Researcher: The target is the lysine/arginine/ornithine-binding periplasmic protein: MKIAKILIAAAALAIGTGAAQAEIKKVRIGTEGAYPPFNSVDTTGKLIGFDIDIANALCEKMKVECTFVAQDWDGIIPALLAKKYDAIVASMSITDERKEKVDFTIPYYLTPGNFMAPKDTKITEITPEALKGKVVGAQSSTTSATYLEDKYKGTEAKLYPTQDEANADLAAGRLDAVLVDKFVGYEWLEKTDAGKCCKFVGPDLKDVNPQGTGIAVRKEDTELREMLNKAIKEIQADGTYQKINAKYFPFPIN

The starting nanobody is: QVQLQESGGGLVQPGGSLTLSCAASGYTFDDGVSGWFRQAPGKENEGVAAIIISTGRTTYADSVKGRFTISRDNAKDTVYLRMNSLKPEDTAIYYCASSEGVYVGVDDERYWGQGTQVTVSS

Predicted starting complex, target first:
């Protein structure tokens, strides 16, 4: 009787919105699973992180069942377009180039880029002239990789399928520096044994991610995009976002 | 029906090696996560190692890093746990588990094997 009473009351209240919500009851979410603290897999095989908690909170607001698919970063947009899933929640920077192929929600967080280097580095400046001839890593198909290739043409850019692989080469001494989103770099430097080798160098680079981080959907999925936008605003307004943010960072990132 | 079948357990001396196998039948897991768990006498079940099937990324418990290696043979639908430098505290029933998608914390999302005993005698 509880379900029947809820359905009768929901039907009476949802006449104006019932058609849209009745059509979307399940959402498949693509993520990378290799980008702590935003999305990663723990030792029990559980998908965890800020992106996962945000996605689950949005799904609760939208009253939809959500499932997750892990996808390598280089293929993450192509798999969305091939309909392997319906939305990407994976710390994806909003860019004009990506908007040619997909739509985005409003941003759900903002982050600058920053260079990491070994603690004993001789690098004191991060100008293109100061890094000329250096070997600098970034994850392929990211705004960090594009920024490095566009602004640091005198460097040897080494691109990696995952951020962890770039970080491993930095720690092993095979790279002079890595360009990464600041909060991902912070997690590695402060929370891992491997990151003890290394430090940030130079100032925050706000131009690496000027439009913020959003959820990607197919261009034809306008209804899903608007449901997600509404849910983002709702969790920001009711304190849910701030609770999730505080779990990962002692400062707001929206 | 999905079944997971472990093999390769047994008795081994400290410092020895074992390789556990977990064979899946009933369908293939293409986009899921597979992993190994263990339950020692009087202890709770703990995750030991996990592999994301689609990406090959692995994760290990601190107590086994550098000694254990998880891998998968896609052609055989089999997941392996190679255990080197075994210690008495590795004594446990080892279970494999797999999910059809990436697991986010609901108990009934995974398939479990029956378990295989590993005993490291001191």
């Amino acid at each position: 009787m509880k379900i029947a009473k809820i359905l009768i009351a929901a039907a009476a209240l949802a006449i104006g919105t019932g058609a849209a919500q009745a059509e979307i009851k399940k959402v498949r979410i693509g993520t990378e699973g290799a980008y702590p603290p935003f999305n990663s897999v723990d030792t029990t095989g559980k998908l965890i992180g800020f992106d996962i908690d945000i996605a689950n909170a949005l799904c609760e607001k939208m009253k939809v069942e959500c499932t997750f698919v892990a996808q390598d970063w280089d293929g993450i947009i192509p798999a969305l377009l091939a309909k392997k899933y319906d939305a990407i929640v994976a710390s994806m920077s909003i860019t004009d180039e990506r908007k040619e192929k997909v739509d985005f929600t409003i941003p759900y967080y903002l982050t600058p880029g920053n260079f990491m280097a070994p603690k004993d580095t001789k690098i004191t400046e991060i100008t293109p002239e100061a890094l000329k001839g250096k070997v600098v890593g970034a994850q392929s198909s990211t705004t960090s990789a594009t920024y490095l290739e566009d602004k640091y043409k005198g460097t040897e850019a080494k691109l990696y399928p995952t951020q962890d692989e770039a970080n491993a080469d930095l720690a092993a001494g095979r790279l002079d520096a890595v360009l990464v989103d600041k909060f991902v770099g912070y997690e590695w430097l402060e929370k891992t044994d491997a990151g003890k080798c290394c430090k940030f160098v130079g100032p925050d680079l706000k131009d690496v991610n000027p439009q913020g981080t959003g959820i990607a959907v197919r261009k034809e999925d306008t209804e899903l995009r608007e449901m997600l936008n509404k849910a983002i605003k709702e969790i920001q307004a009711d304190g849910t976002y701030q609770k999730i943010n505080a779990k990962y960072f002692p400062f707001p990132i929206n | 029906q999905v079944q997971l079948q472990e093999s390769g357990g047994g008795l081994v001396q400290p410092g020895g090696s074992l390789t556990l196998s977990c064979a899946a039948s009933g369908y293939t897991f293409d986009d899921g996560v597979s992993g190994w768990f263990r339950q020692a006498p009087g202890k709770e079940n703990e995750g030991v190692a996990a592999i994301i099937i689609s990406t090959g990324r692995t994760t290990y418990a601190d107590s086994v890093k550098g000694r254990f290696t998880i891998s998968r043979d896609n052609a055989k639908d089999t997941v392996y746990l190679r255990m080197n430098s075994l210690k008495p505290e590795d004594t446990a029933i080892y279970y494999c588990a797999s999910s059809e998608g990436v697991y986010v914390g609901v108990d009934d999302e995974r398939y479990w094997g029956q378990g295989t005993q590993v005993t490291v005698s001191s």

Modeller: Every structure and every effect on binding described here is computed rather than measured.

Researcher: Take V33R in the binder's CDR1, numbering sequentially along each chain. Is it an improvement or a regression over the starting design?

Modeller: A large predicted regression. The valine rests against target G45, whereas with arginine the nanobody has no reliable placement. Glycine offers only backbone to pack against, so a compact, nonpolar neighbour probably suits it better than a long, charged one.

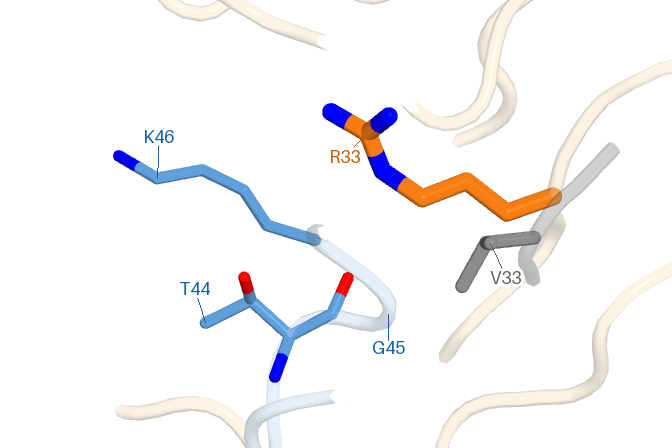
V33R near target T44, G45 and K46, with the old side chain gray, the new one orange and target residues blue. Throughout, dashed lines are the polar contacts of just the one model drawn; the description keeps to bonds found in a majority of the models.

Researcher: Does R110S, in CDR3, impair binding?

Modeller: Yes, predicted binding is severely impaired. The arginine hydrogen-bonds to the backbone of target T44, in a loop. Serine may be too short to reach it, though the variant's position is too uncertain to confirm that.

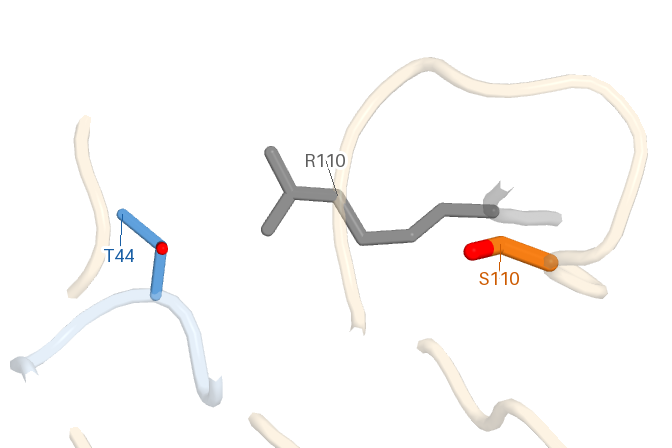
R110S beside target T44.

Researcher: Is G105R, also in CDR3, likely to be harmful?

Modeller: No, it is predicted to be neutral, so the starting design remains the incumbent. Glycine grazes target K46, and arginine only brushes target C66. Binder Y103 gains contacts with target T44 and G45, while binder V102 loses its packing against target L47 and its backbone hydrogen bond with F68. These changes may cancel out.

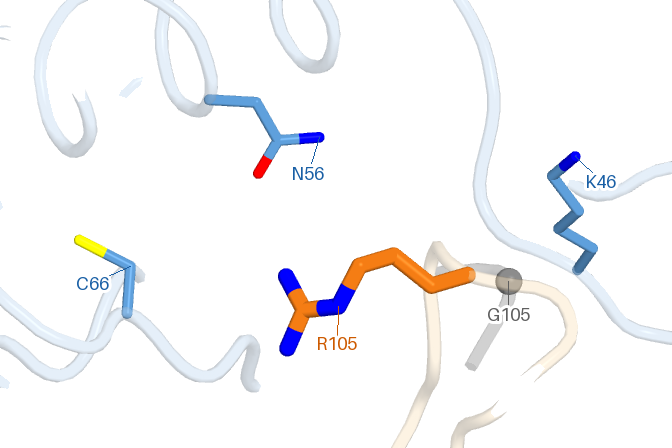
G105R with target K46, N56 and C66.

Researcher: Is V104T, next door, an improvement or a regression?

Modeller: A predicted improvement, and it becomes the incumbent. Valine lies against target L47 and F68. Threonine keeps both and also reaches a target helix, touching I52 and hydrogen-bonding to N56. Its similar branched shape plausibly preserves the fit while adding a hydroxyl. Elsewhere, contacts shift, and binder R110 loses its bond to target T44.

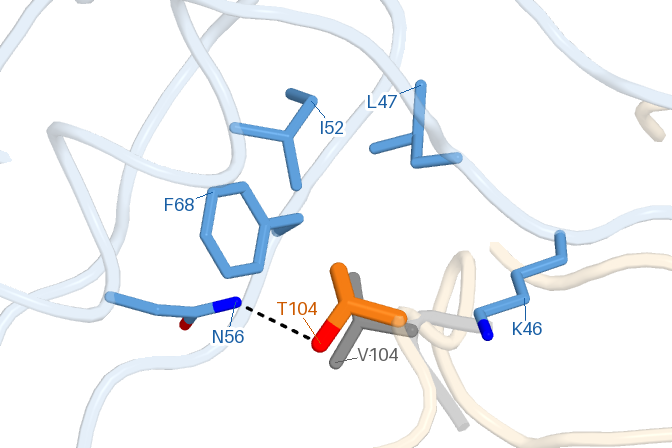
V104T among target L47, I52, N56 and F68.

Researcher: With T104 in the binder, does V33R impair binding?

Modeller: Yes, the prediction is far worse. Valine's contact with target G45 again gives way to a complex with no dependable arrangement, so the CDR3 swap does not appear to help accommodate arginine.

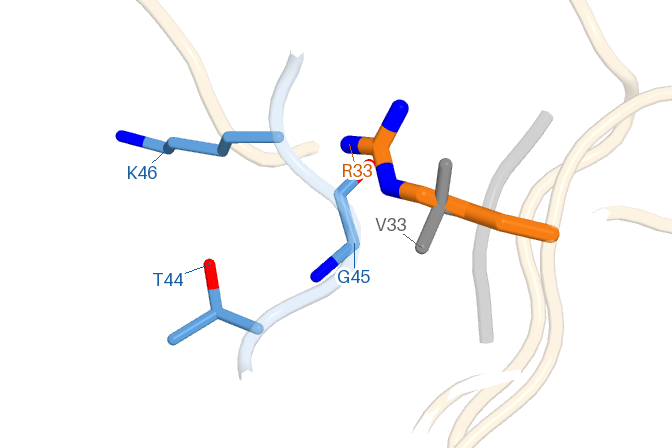
V33R alongside target T44, G45 and K46.

Researcher: Is R110W likely to be harmful?

Modeller: Yes, it is expected to be very harmful. Arginine only skims target T44 in this incumbent, while tryptophan leans on target K46. Binder Y103 loses its contact with target G45 and its backbone hydrogen bond with L47, which pairs with binder V102 instead. The bulky ring may shift CDR3 along the target strand.

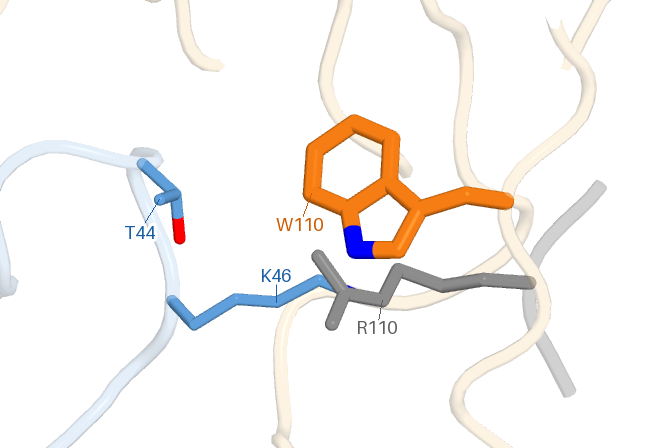
R110W near target T44 and K46.

Researcher: Is T59D, in CDR2, a gain or a loss against the incumbent?

Modeller: A large loss in computed binding. Threonine touches target V41 and hydrogen-bonds to the backbone of D42. Aspartate sits against target D42 and T43 without that bond, and binder T104 loses its bond to target N56. Replacing a hydroxyl with a negative charge beside another aspartate is a plausible cause.

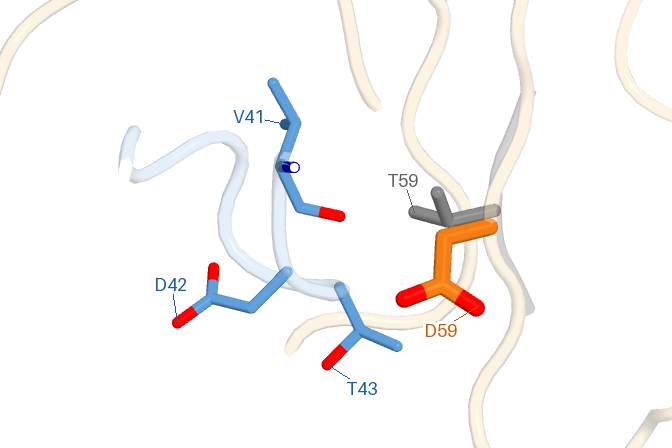
T59D with target V41, D42 and T43.

Researcher: Does T55V, in the same loop, impair binding?

Modeller: No, it improves predicted binding and is carried forward. Both side chains contact target A70, Q71 and D72, so a methyl may simply suit this packed spot better than a hydroxyl, which is costly to remove from water. Binder R110 also regains its bond to target T44, while binder D31 loses a salt bridge with target K84.

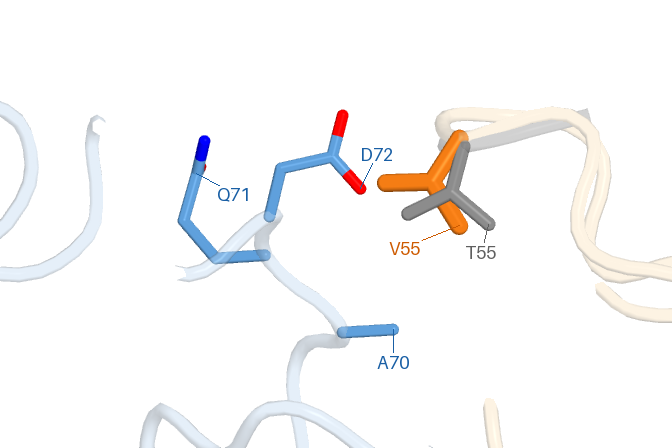
T55V beside target A70, Q71 and D72.

Researcher: On this new incumbent, is R110W likely to do harm?

Modeller: Yes, modelled binding is worse. Tryptophan trades the hydrogen bond to target T44 for packing against T44 and K46. Despite new hydrogen bonds from CDR3 to target K46, binder Y103 again loses its backbone pairing with target L47. That recurring loss suggests the pairing matters.

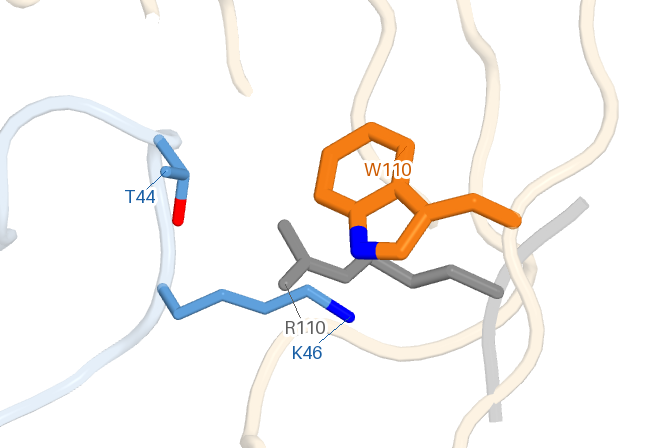
R110W alongside target T44 and K46.

Researcher: With V104T/T55V in place, is V33R an improvement or a regression?

Modeller: A large regression in the prediction. This time arginine has a defined position, keeping valine's contact with target G45 and adding K46. No lost contact explains the drop, though bringing a positive charge next to that lysine could be unfavorable.

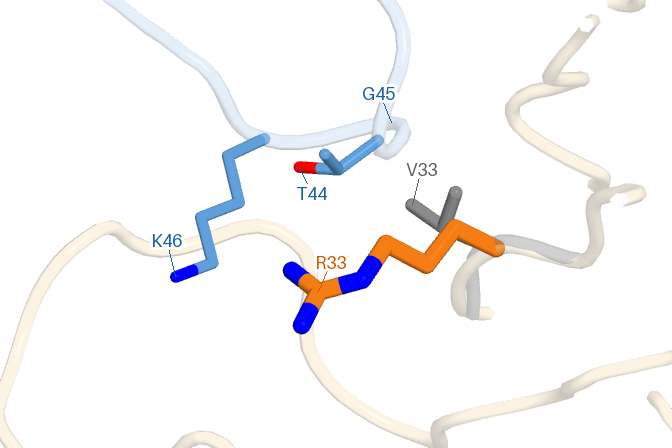
V33R with target T44, G45 and K46.

Researcher: Does G105K weaken binding?

Modeller: No, computed binding improves, and the swap joins the incumbent. Glycine lightly brushes target K46, and lysine makes only glancing contact with target K46 and N56. The contacts do not explain the gain. Arginine is neutral here in an earlier step, so positive charge alone is not an established reason.

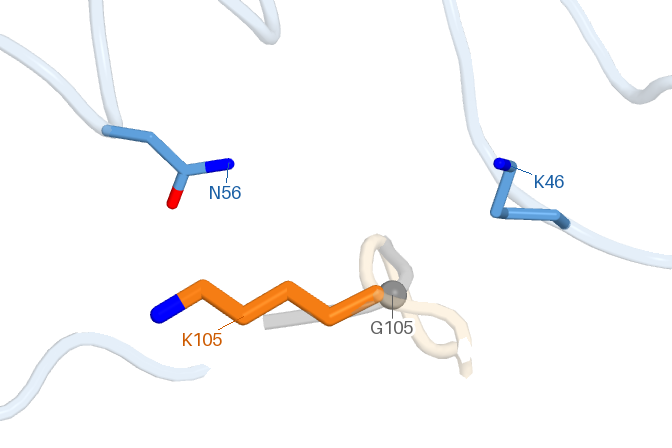
G105K near target K46 and N56.

Researcher: Is I52T, in the binder's CDR2, likely to be harmful?

Modeller: Yes, the predicted harm is large. Isoleucine nestles against target V41 and A70, while the threonine variant cannot be placed with confidence. A smaller, more polar side chain probably covers these nonpolar residues poorly.

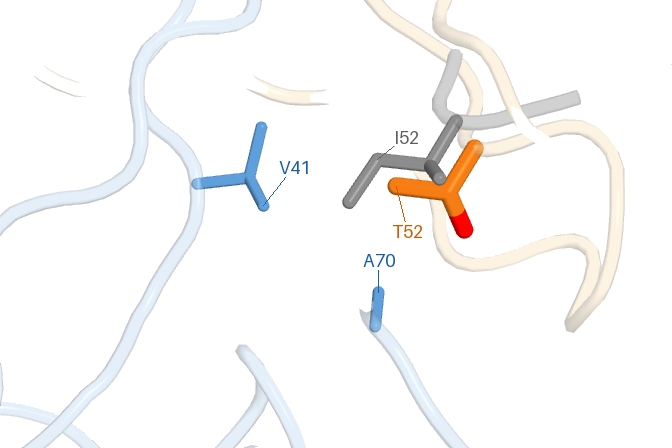
Binder I52T beside target V41 and A70.

Researcher: Is T104Q an advance or a setback?

Modeller: A major setback for modelled binding. Threonine contacts target L47, I52 and F68 and hydrogen-bonds to N56. Glutamine lies against target T67 and F68, bonding to N56 through its own backbone. The longer side chain seems unable to fit the nonpolar niche that accepts valine and threonine.

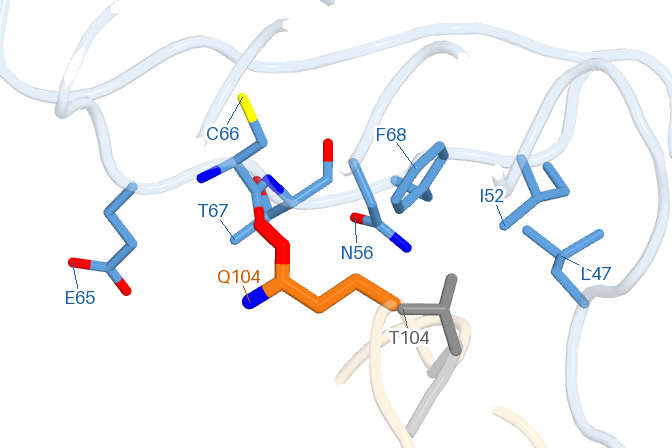
T104Q among target L47, I52, N56, T67 and F68.

Researcher: Does R57A, in CDR2, impair binding?

Modeller: No, it is predicted to bind better, and it is kept. Arginine touches target G33 and A34, hydrogen-bonds to the E32 backbone and forms a salt bridge with D72. Alanine retains only A34. However, binder I52 now reaches target G33, binder V55 reaches target E32, and binder S54 bonds to the target's A70 backbone. Removing bulk may let CDR2 settle in a way that outweighs the lost contacts.

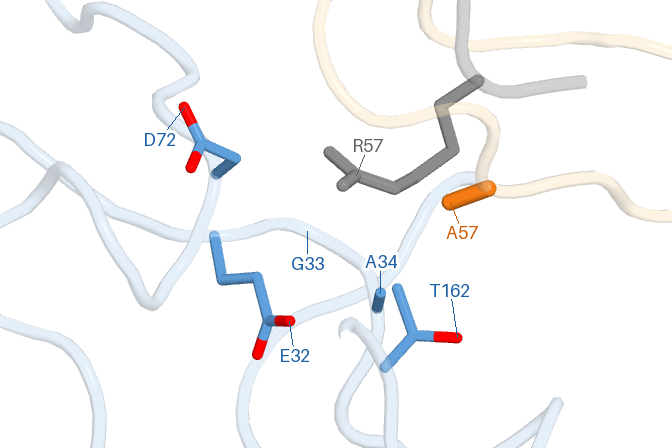
R57A with target E32, G33, A34 and D72.

Researcher: With A57 in the binder, is I52T likely to hurt?

Modeller: Yes, expected binding falls sharply. Isoleucine spans target G33 and V41, but threonine reaches only V41. Binder Y103 also loses a hydrogen bond to the backbone of target G45. Both attempts at this swap point to a need for nonpolar bulk.

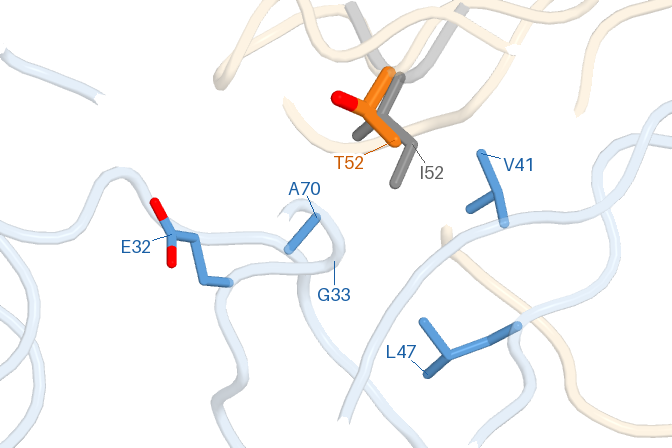
Binder I52T near target G33, V41 and A70.

Researcher: Which design is best overall?

Modeller: T55V/R57A/V104T/G105K, which has a confidently modelled interface and is predicted to bind far better than the start: QVQLQESGGGLVQPGGSLTLSCAASGYTFDDGVSGWFRQAPGKENEGVAAIIISVGATTYADSVKGRFTISRDNAKDTVYLRMNSLKPEDTAIYYCASSEGVYTKVDDERYWGQGTQVTVSS

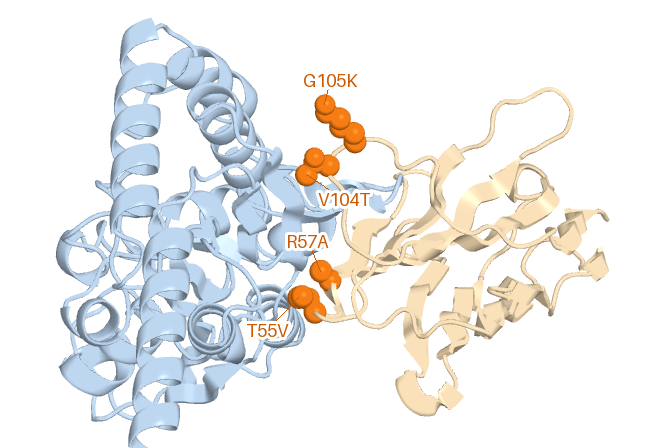
The final complex, with the target pale blue, the binder pale orange and side chains that differ from the start as orange spheres.

Researcher: What does this target want from a binder?

Modeller: In CDR2, the predictions favor close, largely nonpolar packing: isoleucine at 52 against target G33 and V41, valine at 55 against E32, A70 and Q71, and a small alanine at 57 against A34. Threonine suits binder position 59, beside target V41 to T43, while binder S54 supplies a hydrogen bond to the target backbone.

In CDR3, they favor keeping V102 against target L47, F68 and V69, and Y103 paired with the backbone of target L47, although neither is tested by a swap. Binder position 104 prefers a short, branched threonine against target I52 and F68. Its hydrogen bond to target N56 is absent from the final model, so that bond may not be essential. Lysine is favored at 105 for unclear reasons, and arginine at 110 reaches the backbone of target T44. Binder V33 and framework F37 complete the interface at target G45 and T44.

The predictions argue against arginine at binder position 33, threonine at 52, aspartate at 59, glutamine at 104, and serine or tryptophan at 110. On this surface, a side chain that fits and preserves its neighbours' contacts appears to be worth more than one that merely reaches further.